Changes to an antibody Fv modelled against a Soonwooa T9SS sorting domain protein

The target was a T9SS type A sorting domain-containing protein from Soonwooa sp., possibly just one domain of it: MHQEHGQALRFLQKYYPVESLHKIKVEVYPNPATSILYFTEALSDLKIFEAGGRAVKVFDQNNLSVNVSKLSNGVYTLIGYNEKLEKITKTFIKK

The starting binder was this 224-residue antibody Fv: VH: QVQLVQSGAELKKPGSSVKVSCKASGYTFTKYYINWVKQAPGQGLEWIGRINPKTGATHYNQDFKDKATLTVDKSTNTAYMELSSLRSEDTAVYYCAREVDIGLVDWGQGTLVTVSS VL: DIQMTQSPSTLSASVGDRVTITCKASENVFAMLSWYQQKPGKAPKLLIYGISSLHTGVPSRFSGSGSGTDFTLTISSLQPDDFATYYCGQDMFDPMTFGQGTKVEVK

The predicted pose of the binder on its target:
Amino acid sequence: MHQEHGQALRFLQKYYPVESLHKIKVEVYPNPATSILYFTEALSDLKIFEAGGRAVKVFDQNNLSVNVSKLSNGVYTLIGYNEKLEKITKTFIKK
Amino acid sequence: QVQLVQSGAELKKPGSSVKVSCKASGYTFTKYYINWVKQAPGQGLEWIGRINPKTGATHYNQDFKDKATLTVDKSTNTAYMELSSLRSEDTAVYYCAREVDIGLVDWGQGTLVTVSS
Amino acid sequence: DIQMTQSPSTLSASVGDRVTITCKASENVFAMLSWYQQKPGKAPKLLIYGISSLHTGVPSRFSGSGSGTDFTLTISSLQPDDFATYYCGQDMFDPMTFGQGTKVEVK
């Protein structure tokens, strides 16, 4: 199984109400993303990096989402802090 | 002007504990995380953990989770680190540092903790 | 944990020299790489963040470069104020980790 946890979450949404999916570990969705990337848990101090390691600017961030519409297509890595002050690292695809 | 002022040097016996203070001024205390860093004599830097002064949430380097306890007092704008069950390898200078989005920008002057019999 | 390995451990140099210090991370740390300067008896001082961005008040003779796992701090013309120990640090992954330091001392 090569699917990301975010893809598993989207697959589960097909069969379950959104309310029951709150038990899923921290994920980012949709993946691939086109405009807005959502988080299953609040993230603060968000940073996003392109595959080559360079930091990218993002817009319209809040603690549950970020606007990625202006990013080039490709693979990205994000980091942020959850409410437990743990550093969360996730990969997503922009299409 | 951002300033972090730490409590003075401590001379302790093995098995005791110590509480180091870090009083912040010149900024909104609850807006930025406080990190703690150990530097043993002649050695490099070792991250201990961080605390969110707004919520009291903490995250520790696994190497320190049974050694260090981080707290804050919002009414005095002061962060604390308590070291328990002191041993000789705990002898070090301990720093508090304010984390901003670019890194650890503002550092306290350091507190020397010496553990000897 | 991400290991940060600096080279050299000690460097003897004269005022006016070009000084290069390298830092290697055991895994890709993206742009979450900083350089700190520390003088004896003093706290570390942030010099460079984001691989190559100079912190406010840091002289332009300092520069940073690199990517991924391999990073470099350069002092283009060493000044008397620059004799110190330099550390790289990463904050991409918990725990935050630092290189072992590079002491730049007078030749």

The site comprised strand residues Lys47, Phe49, Thr77, Ile79, Tyr81, Leu85, Glu86, Lys87 and Thr89, and loop residues Asp45, Gly53, Glu83 and Lys84. Binder residues carry the prefix VH or VL, and unprefixed residues belong to the target; numbering is sequential along each chain. All structures and binding effects here came from computation, not measurement. Each mutant was built on and compared with the incumbent, the best design up to that point, which was replaced only where stated.

The mutant VH p.Tyr33Phe/VL p.Phe30Leu/VL p.Ala31Leu decreased predicted affinity. VH Phe33 still lay against Tyr81 and Leu85 but, lacking a hydroxyl, gave up hydrogen bonds to Ser44 and Asp45. VL Leu30 only grazed Thr77, where the ring had covered Phe49, Gly53 and Thr77. VL Leu31 kept contact with Phe49 but lost a backbone hydrogen bond to Gly53. Any of these losses could have contributed.

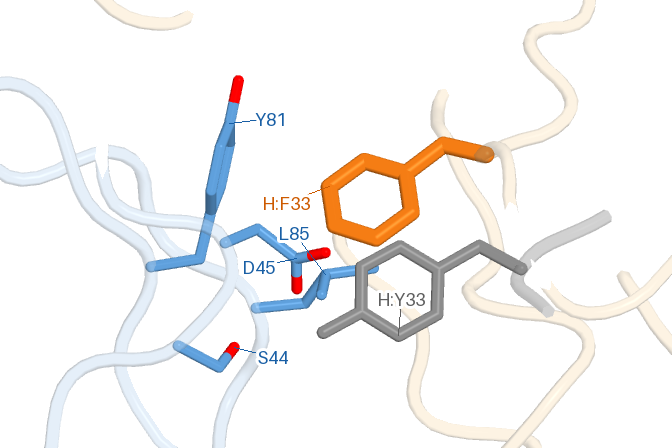
VH p.Tyr33Phe beside Ser44, Asp45, Tyr81 and Leu85, with the old side chain in gray, the new one in orange and target residues in blue. Here and below, any dashes link polar atoms that lie close in one sampled model; the text goes by what most predictions agree on, which may be fewer bonds.

VL p.Met32Glu was predicted to be severely damaging. The methionine had rested against Lys47, Phe49 and Ile79, and the mutant could not be placed reliably. A carboxylate is costly to bury beside hydrophobic groups, and in this setting the nearby lysine apparently did not compensate.

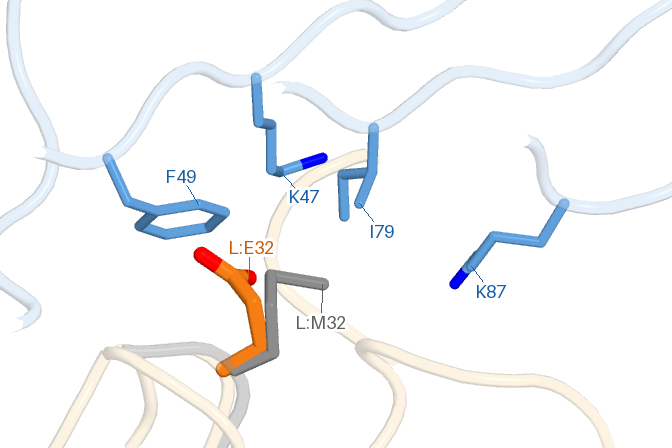
VL p.Met32Glu overlaid on the incumbent's pose, with Lys47, Phe49, Ile79 and Lys87.

VL p.Ala31Phe was computed to be unfavorable. The alanine in CDR-L1 had touched Phe49 while its backbone bonded to that of Gly53. No dependable pose emerged with phenylalanine, perhaps because so close an approach left little room for a ring.

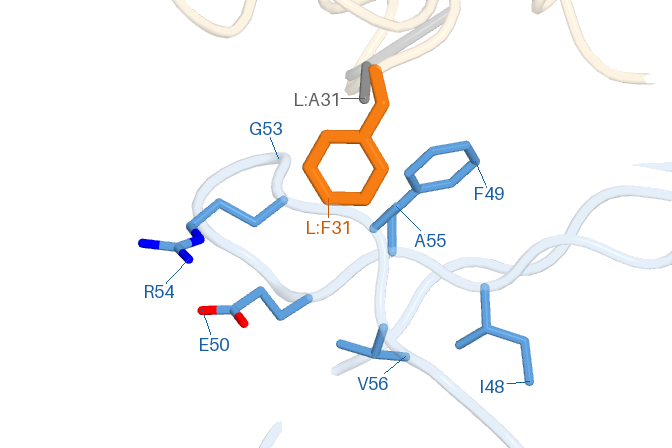
VL p.Ala31Phe overlaid on the incumbent's pose, near Phe49, Glu50 and Gly53.

With VL p.Phe30Tyr, predicted affinity decreased. The ring left Phe49, Gly53 and Thr77 for Thr91, and neighboring VL Ala31 lost Phe49 too. The added hydroxyl may have been poorly suited to the largely nonpolar patch.

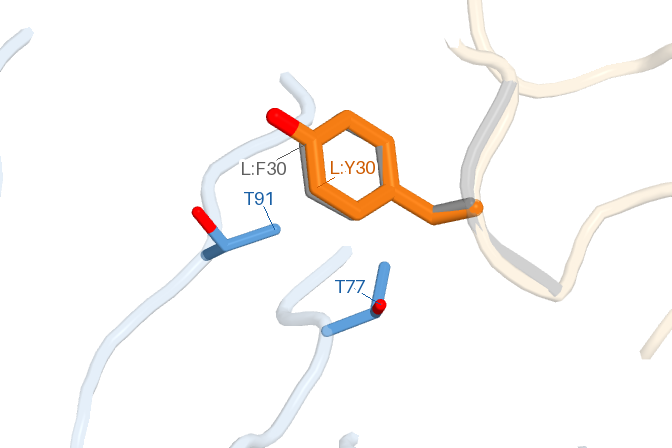
VL p.Phe30Tyr with Thr77 and Thr91, the earlier binder superposed on the new pose.

The combination VH p.Tyr33Phe/VH p.Arg50Asn/VL p.Phe30Leu was predicted to be damaging. VH Arg50, in CDR-H2, had lain along Tyr81 and Leu85 and hydrogen-bonded to the Leu85 backbone, a reach that asparagine lacks. The mutant also removed the VH Tyr33 hydroxyl and the VL Phe30 ring, and its pose was too uncertain to apportion blame.

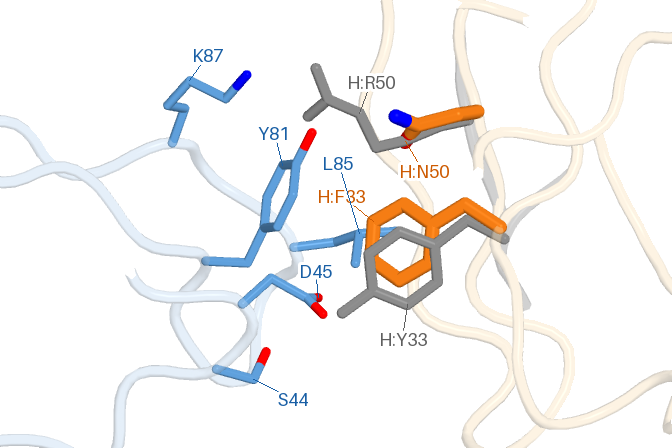
VH p.Tyr33Phe/VH p.Arg50Asn overlaid on the incumbent's pose, with Ser44, Asp45, Tyr81, Leu85 and Lys87.

VH p.Arg50Ile/VH p.Ile51Asn/VL p.Ala31Ser was predicted to be tolerated, leaving the modelled affinity about level. VH Ile50 preserved the packing on Tyr81 and Leu85, shedding both the backbone hydrogen bond and a positive charge close to Lys87. VH position 51 remained peripheral. VL Ser31 traded contact with Phe49 for an extra hydrogen bond to the Gly53 backbone. Gains and losses may have cancelled.

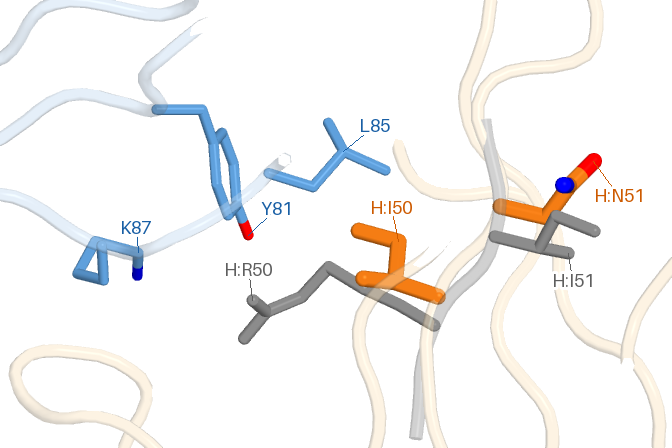
VH p.Arg50Ile/VH p.Ile51Asn near Tyr81, Leu85 and Lys87.

Predicted affinity decreased sharply with VH p.Arg50Phe, and no credible pose was found. Phenylalanine could not supply arginine's hydrogen bond, but neither could isoleucine in the tolerated mutant. The broad, rigid ring therefore seemed the likelier problem beside Tyr81 and Leu85.

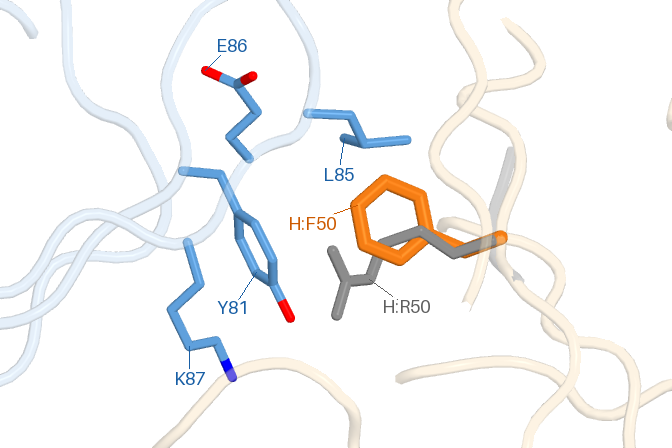
VH p.Arg50Phe overlaid on the incumbent's pose, with Tyr81, Leu85, Glu86 and Lys87.

VH p.Thr58Arg increased predicted affinity, and this mutant became the incumbent. Threonine and arginine alike only brushed Lys84 and Leu85 from the edge of CDR-H2, so direct contacts did not account for the gain.

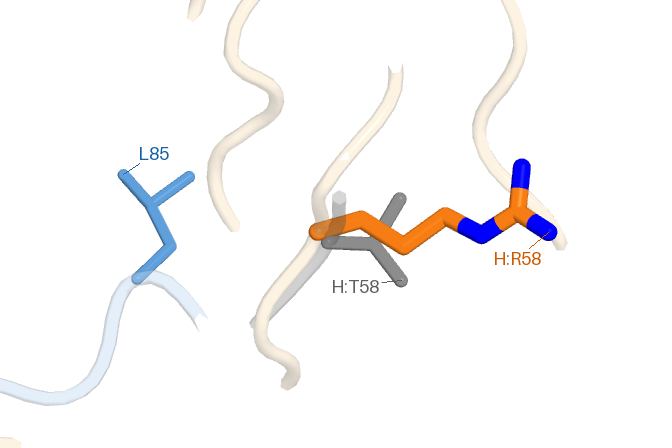
VH p.Thr58Arg near Leu85.

VH p.Asp101Met was computed to be unfavorable. This CDR-H3 residue had made a backbone hydrogen bond to Lys47, whereas methionine leaned on Phe49, and VH Tyr33 lost its bond to Ser44. The new hydrophobic contact apparently did not repay the polar ones, or the removal of a negative charge near the lysine.

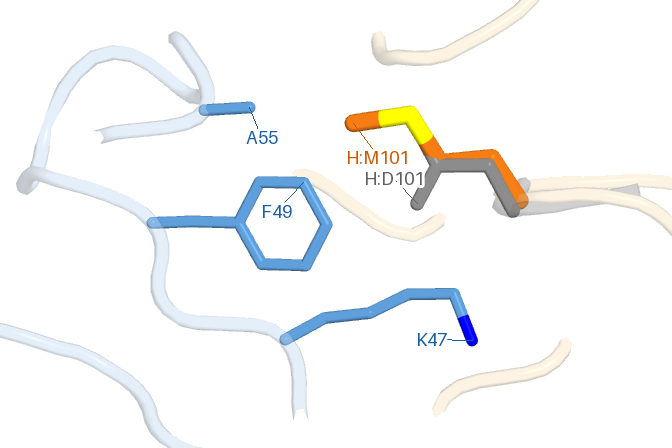
VH p.Asp101Met with Lys47, Phe49 and Ala55, the earlier binder superposed on the new pose.

For VL p.Phe30Leu/VL p.Ala31Ser/VL p.Met32Glu, the decrease in predicted affinity was large. All three original residues had touched Phe49, and their replacements made this stretch of CDR-L1 less hydrophobic. That may have loosened its hold, although the lack of a trustworthy pose left the cause open.

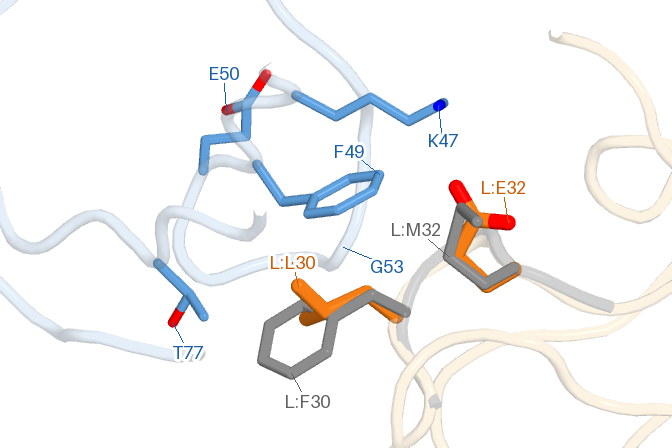
VL p.Phe30Leu/VL p.Met32Glu overlaid on the incumbent's pose, with Lys47, Phe49, Gly53 and Thr77.

VH p.Arg50Lys/VH p.Ala57Asn/VL p.Asp91Ser was predicted to be damaging. VH Lys50 hydrogen-bonded to Tyr81 but lacked arginine's packing and its bond to the Leu85 backbone. The pose shifted, and VH Asn57 settled against Leu85 while VH Tyr33 and VH Asn52 left it. In CDR-L3, VL Ser91 retained a backbone hydrogen bond to Lys87 but could not keep the salt bridge. The changes were not tested separately.

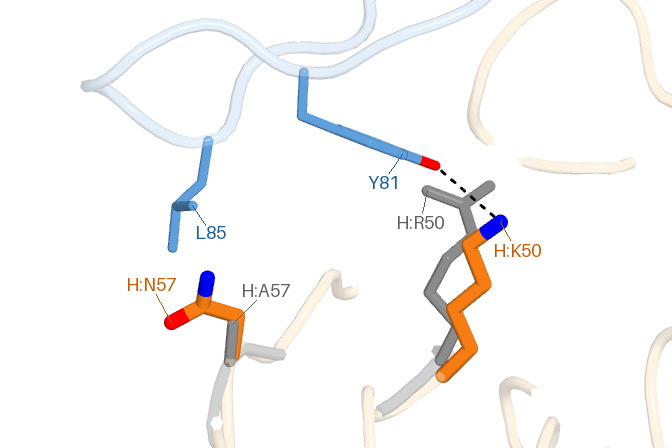
VH p.Arg50Lys/VH p.Ala57Asn with Tyr81 and Leu85, the earlier binder superposed on the new pose.

The mutant VH p.Arg58Lys/VL p.Ala31Tyr/VL p.Phe93Ala decreased predicted affinity. VH Lys58 stayed at the margin, VL Tyr31 met Ala51 and Gly52 instead of Phe49, and VL Ala93 no longer held the contact with Thr89. The binder moved, drawing VL Phe30 off Phe49. This fitted the idea that VL position 31 had little room for a ring, though the other changes could also have mattered.

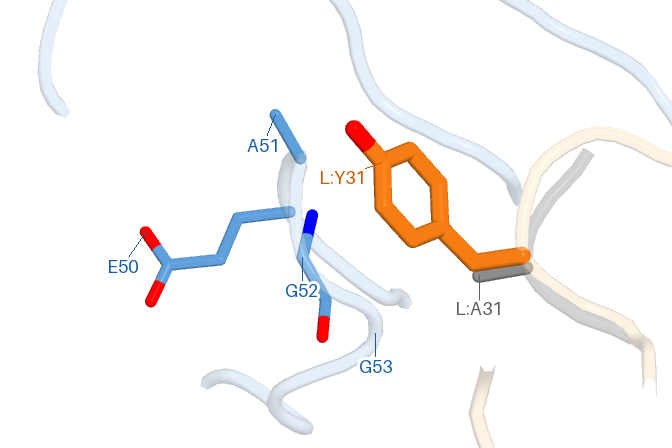
VL p.Ala31Tyr with Glu50, Ala51, Gly52 and Gly53, the earlier binder superposed on the new pose.

VH p.Arg50Phe/VH p.Asp101Ser/VH p.Ile102Leu was computed to be strongly unfavorable and gave no reliable pose. It removed the acid near Lys47 and altered VH Ile102, which had no consistent target contact. The ring at VH position 50 had been very costly alone and may have sufficed to explain the result.

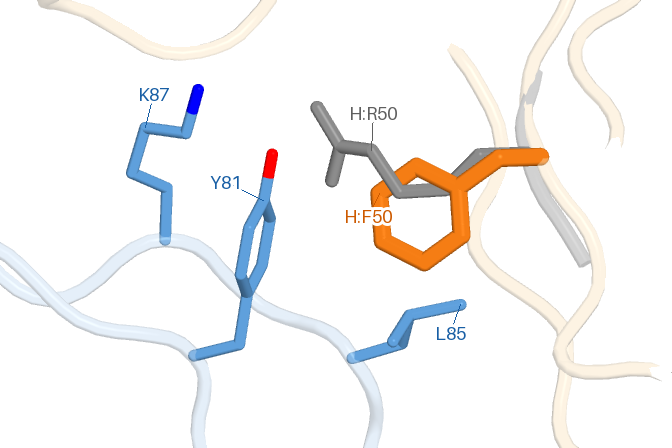
VH p.Arg50Phe overlaid on the incumbent's pose, with Tyr81, Leu85 and Lys87.

Predicted affinity decreased with VL p.Met32Ile. Isoleucine touched Phe49 and Ile79 but not Lys47, and both VL Phe30 and VL Met92 slipped off Phe49. Hydrophobicity alone was evidently insufficient; a side chain branched near the backbone may have fitted less well than a flexible, extended one.

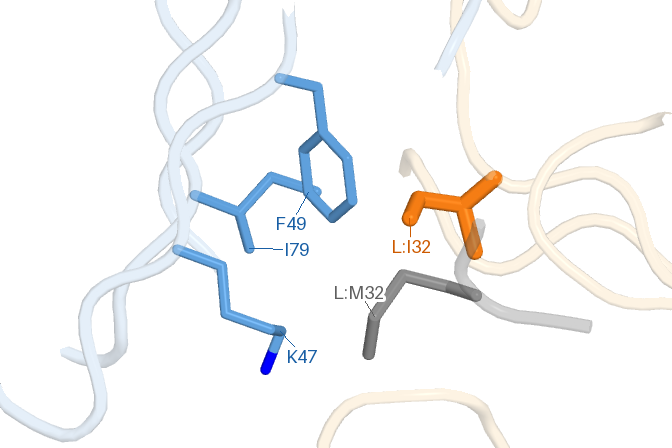
VL p.Met32Ile beside Lys47, Phe49 and Ile79.

On its own, VL p.Phe30Leu was predicted to be highly damaging. Leucine kept Thr77 but lost Phe49 and Gly53, and VL Met92 also left Phe49, gaining contacts with Thr89. In this background the smaller side chain seemed unable to maintain the cluster around Phe49.

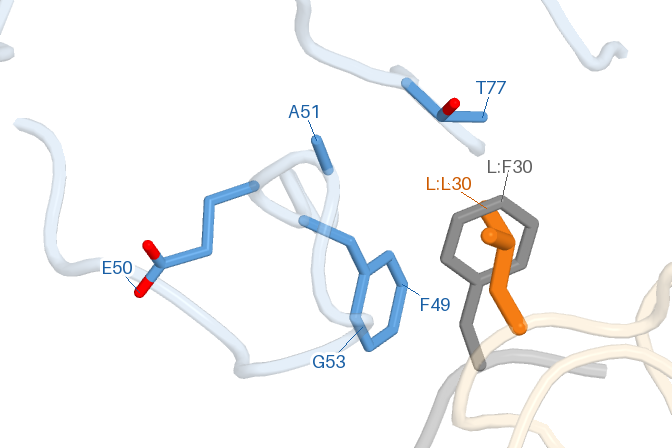
VL p.Phe30Leu near Phe49, Gly53 and Thr77.

VL p.Met32Glu, now in the presence of VH Arg58, was computed to be very unfavorable. Methionine had packed against Lys47 and Phe49, and glutamate again yielded no convincing pose. The change at the rim of CDR-H2 had not made this charge acceptable.

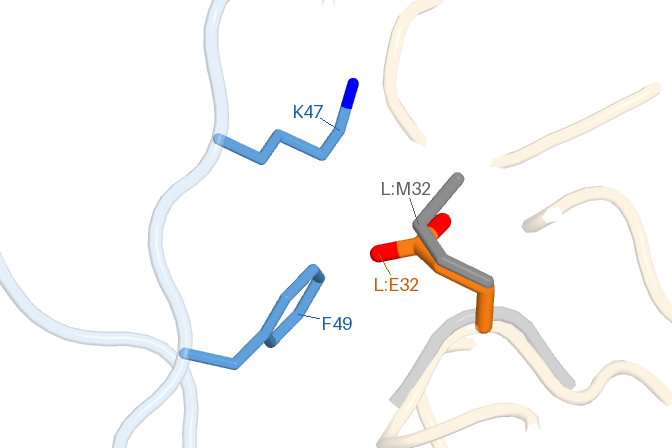
VL p.Met32Glu overlaid on the incumbent's pose, with Lys47 and Phe49.

VH p.Ala57Pro decreased predicted affinity. Alanine had skimmed Glu83 and Leu85, and proline did the same while also grazing Lys84. These faint contacts offered no explanation, though proline may have constrained the CDR-H2 backbone.

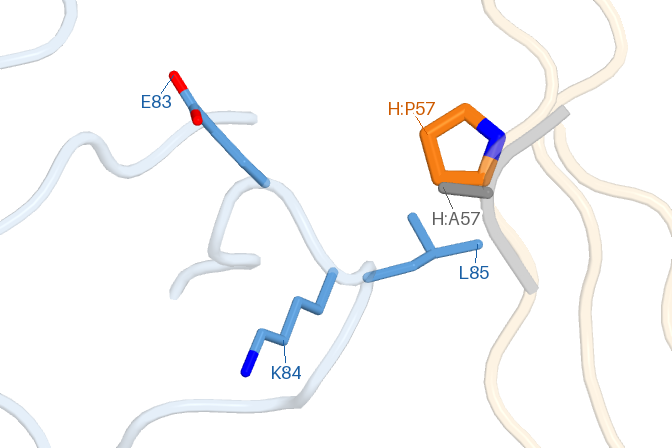
VH p.Ala57Pro near Glu83, Lys84 and Leu85.

VH p.Tyr33Ile/VL p.Phe30Leu/VL p.Met32Glu was predicted to be advantageous and became the incumbent. VH Ile33 gave up the hydrogen bonds to Ser44 and Asp45 but stayed against Tyr81 and Leu85. Tyr81 gained a hydrogen bond from VH Arg50 and packing from VH Glu99. VL Leu30 covered Phe49, Gly53 and Thr77, as phenylalanine had, while VL Glu32 lay against Lys47, Phe49 and Ile79 and formed a salt bridge with Lys47. Each VL change had been very costly alone, so the effects were not additive. The smaller residue at VH position 33 may have let the Fv settle where both could fit, but it was never tested alone.

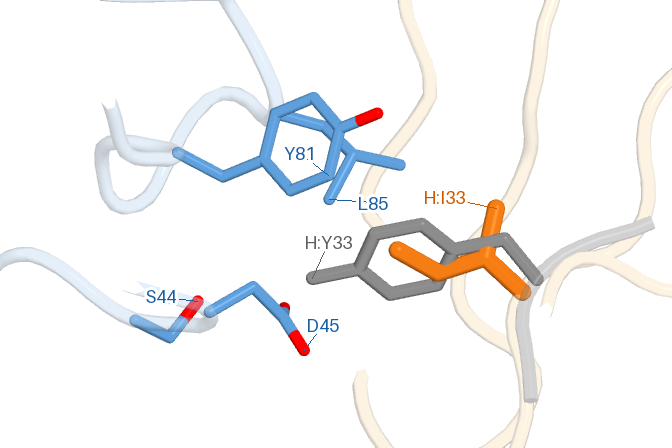
VH p.Tyr33Ile beside Ser44, Asp45, Tyr81 and Leu85.

The best design overall was thus VH p.Tyr33Ile/VH p.Thr58Arg/VL p.Phe30Leu/VL p.Met32Glu. Its predicted affinity was far above that of the starting Fv, with moderate confidence in the modelled interface.

Its sequence was: VH: QVQLVQSGAELKKPGSSVKVSCKASGYTFTKYIINWVKQAPGQGLEWIGRINPKTGARHYNQDFKDKATLTVDKSTNTAYMELSSLRSEDTAVYYCAREVDIGLVDWGQGTLVTVSS VL: DIQMTQSPSTLSASVGDRVTITCKASENVLAELSWYQQKPGKAPKLLIYGISSLHTGVPSRFSGSGSGTDFTLTISSLQPDDFATYYCGQDMFDPMTFGQGTKVEVK

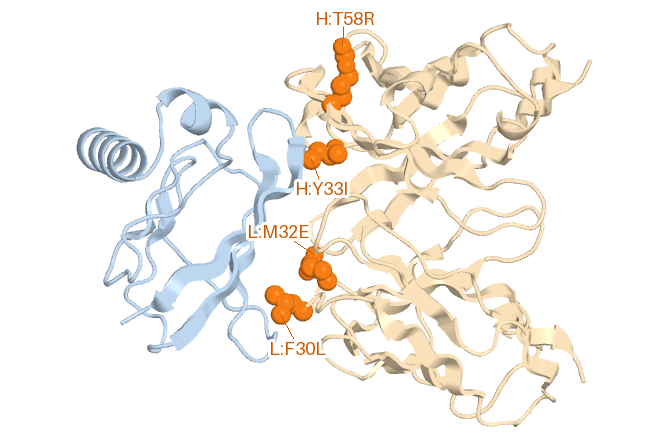
The whole final complex, with the target in pale blue, the binder in pale orange and side chains that differ from the start as orange spheres.

Taken together, the predictions favored covering two hydrophobic patches and pairing the adjacent lysines with acids. Tyr81 and Leu85 were held by VH Ile33 and VH Arg50, supported by VH Asn52, VH His59 and VH Glu99. The hydrogen bonds from VH position 33 to Ser44 and Asp45 were dispensable in the final combination. Arginine suited VH position 50, isoleucine was tolerated alongside other changes, and phenylalanine was strongly disfavored. Arginine was also preferred to threonine at VH position 58, for no evident reason.

The patch around Phe49, Thr77 and Ile79 favored a nonpolar side chain at VL position 30, a small one at VL 31 and an unbranched one at VL 32, with VL Met92 alongside and VL Phe93 on Thr89. The best design kept VL Asp91 and VL Asp94 at Lys87, and VH Asp101 at Lys47. The predictions argued against rings at VL 31, tyrosine at VL 30, proline at VH 57 and methionine at VH 101. They favored VL Leu30 and VL Glu32 only together and with VH Ile33; without that set, phenylalanine and methionine remained the better choices.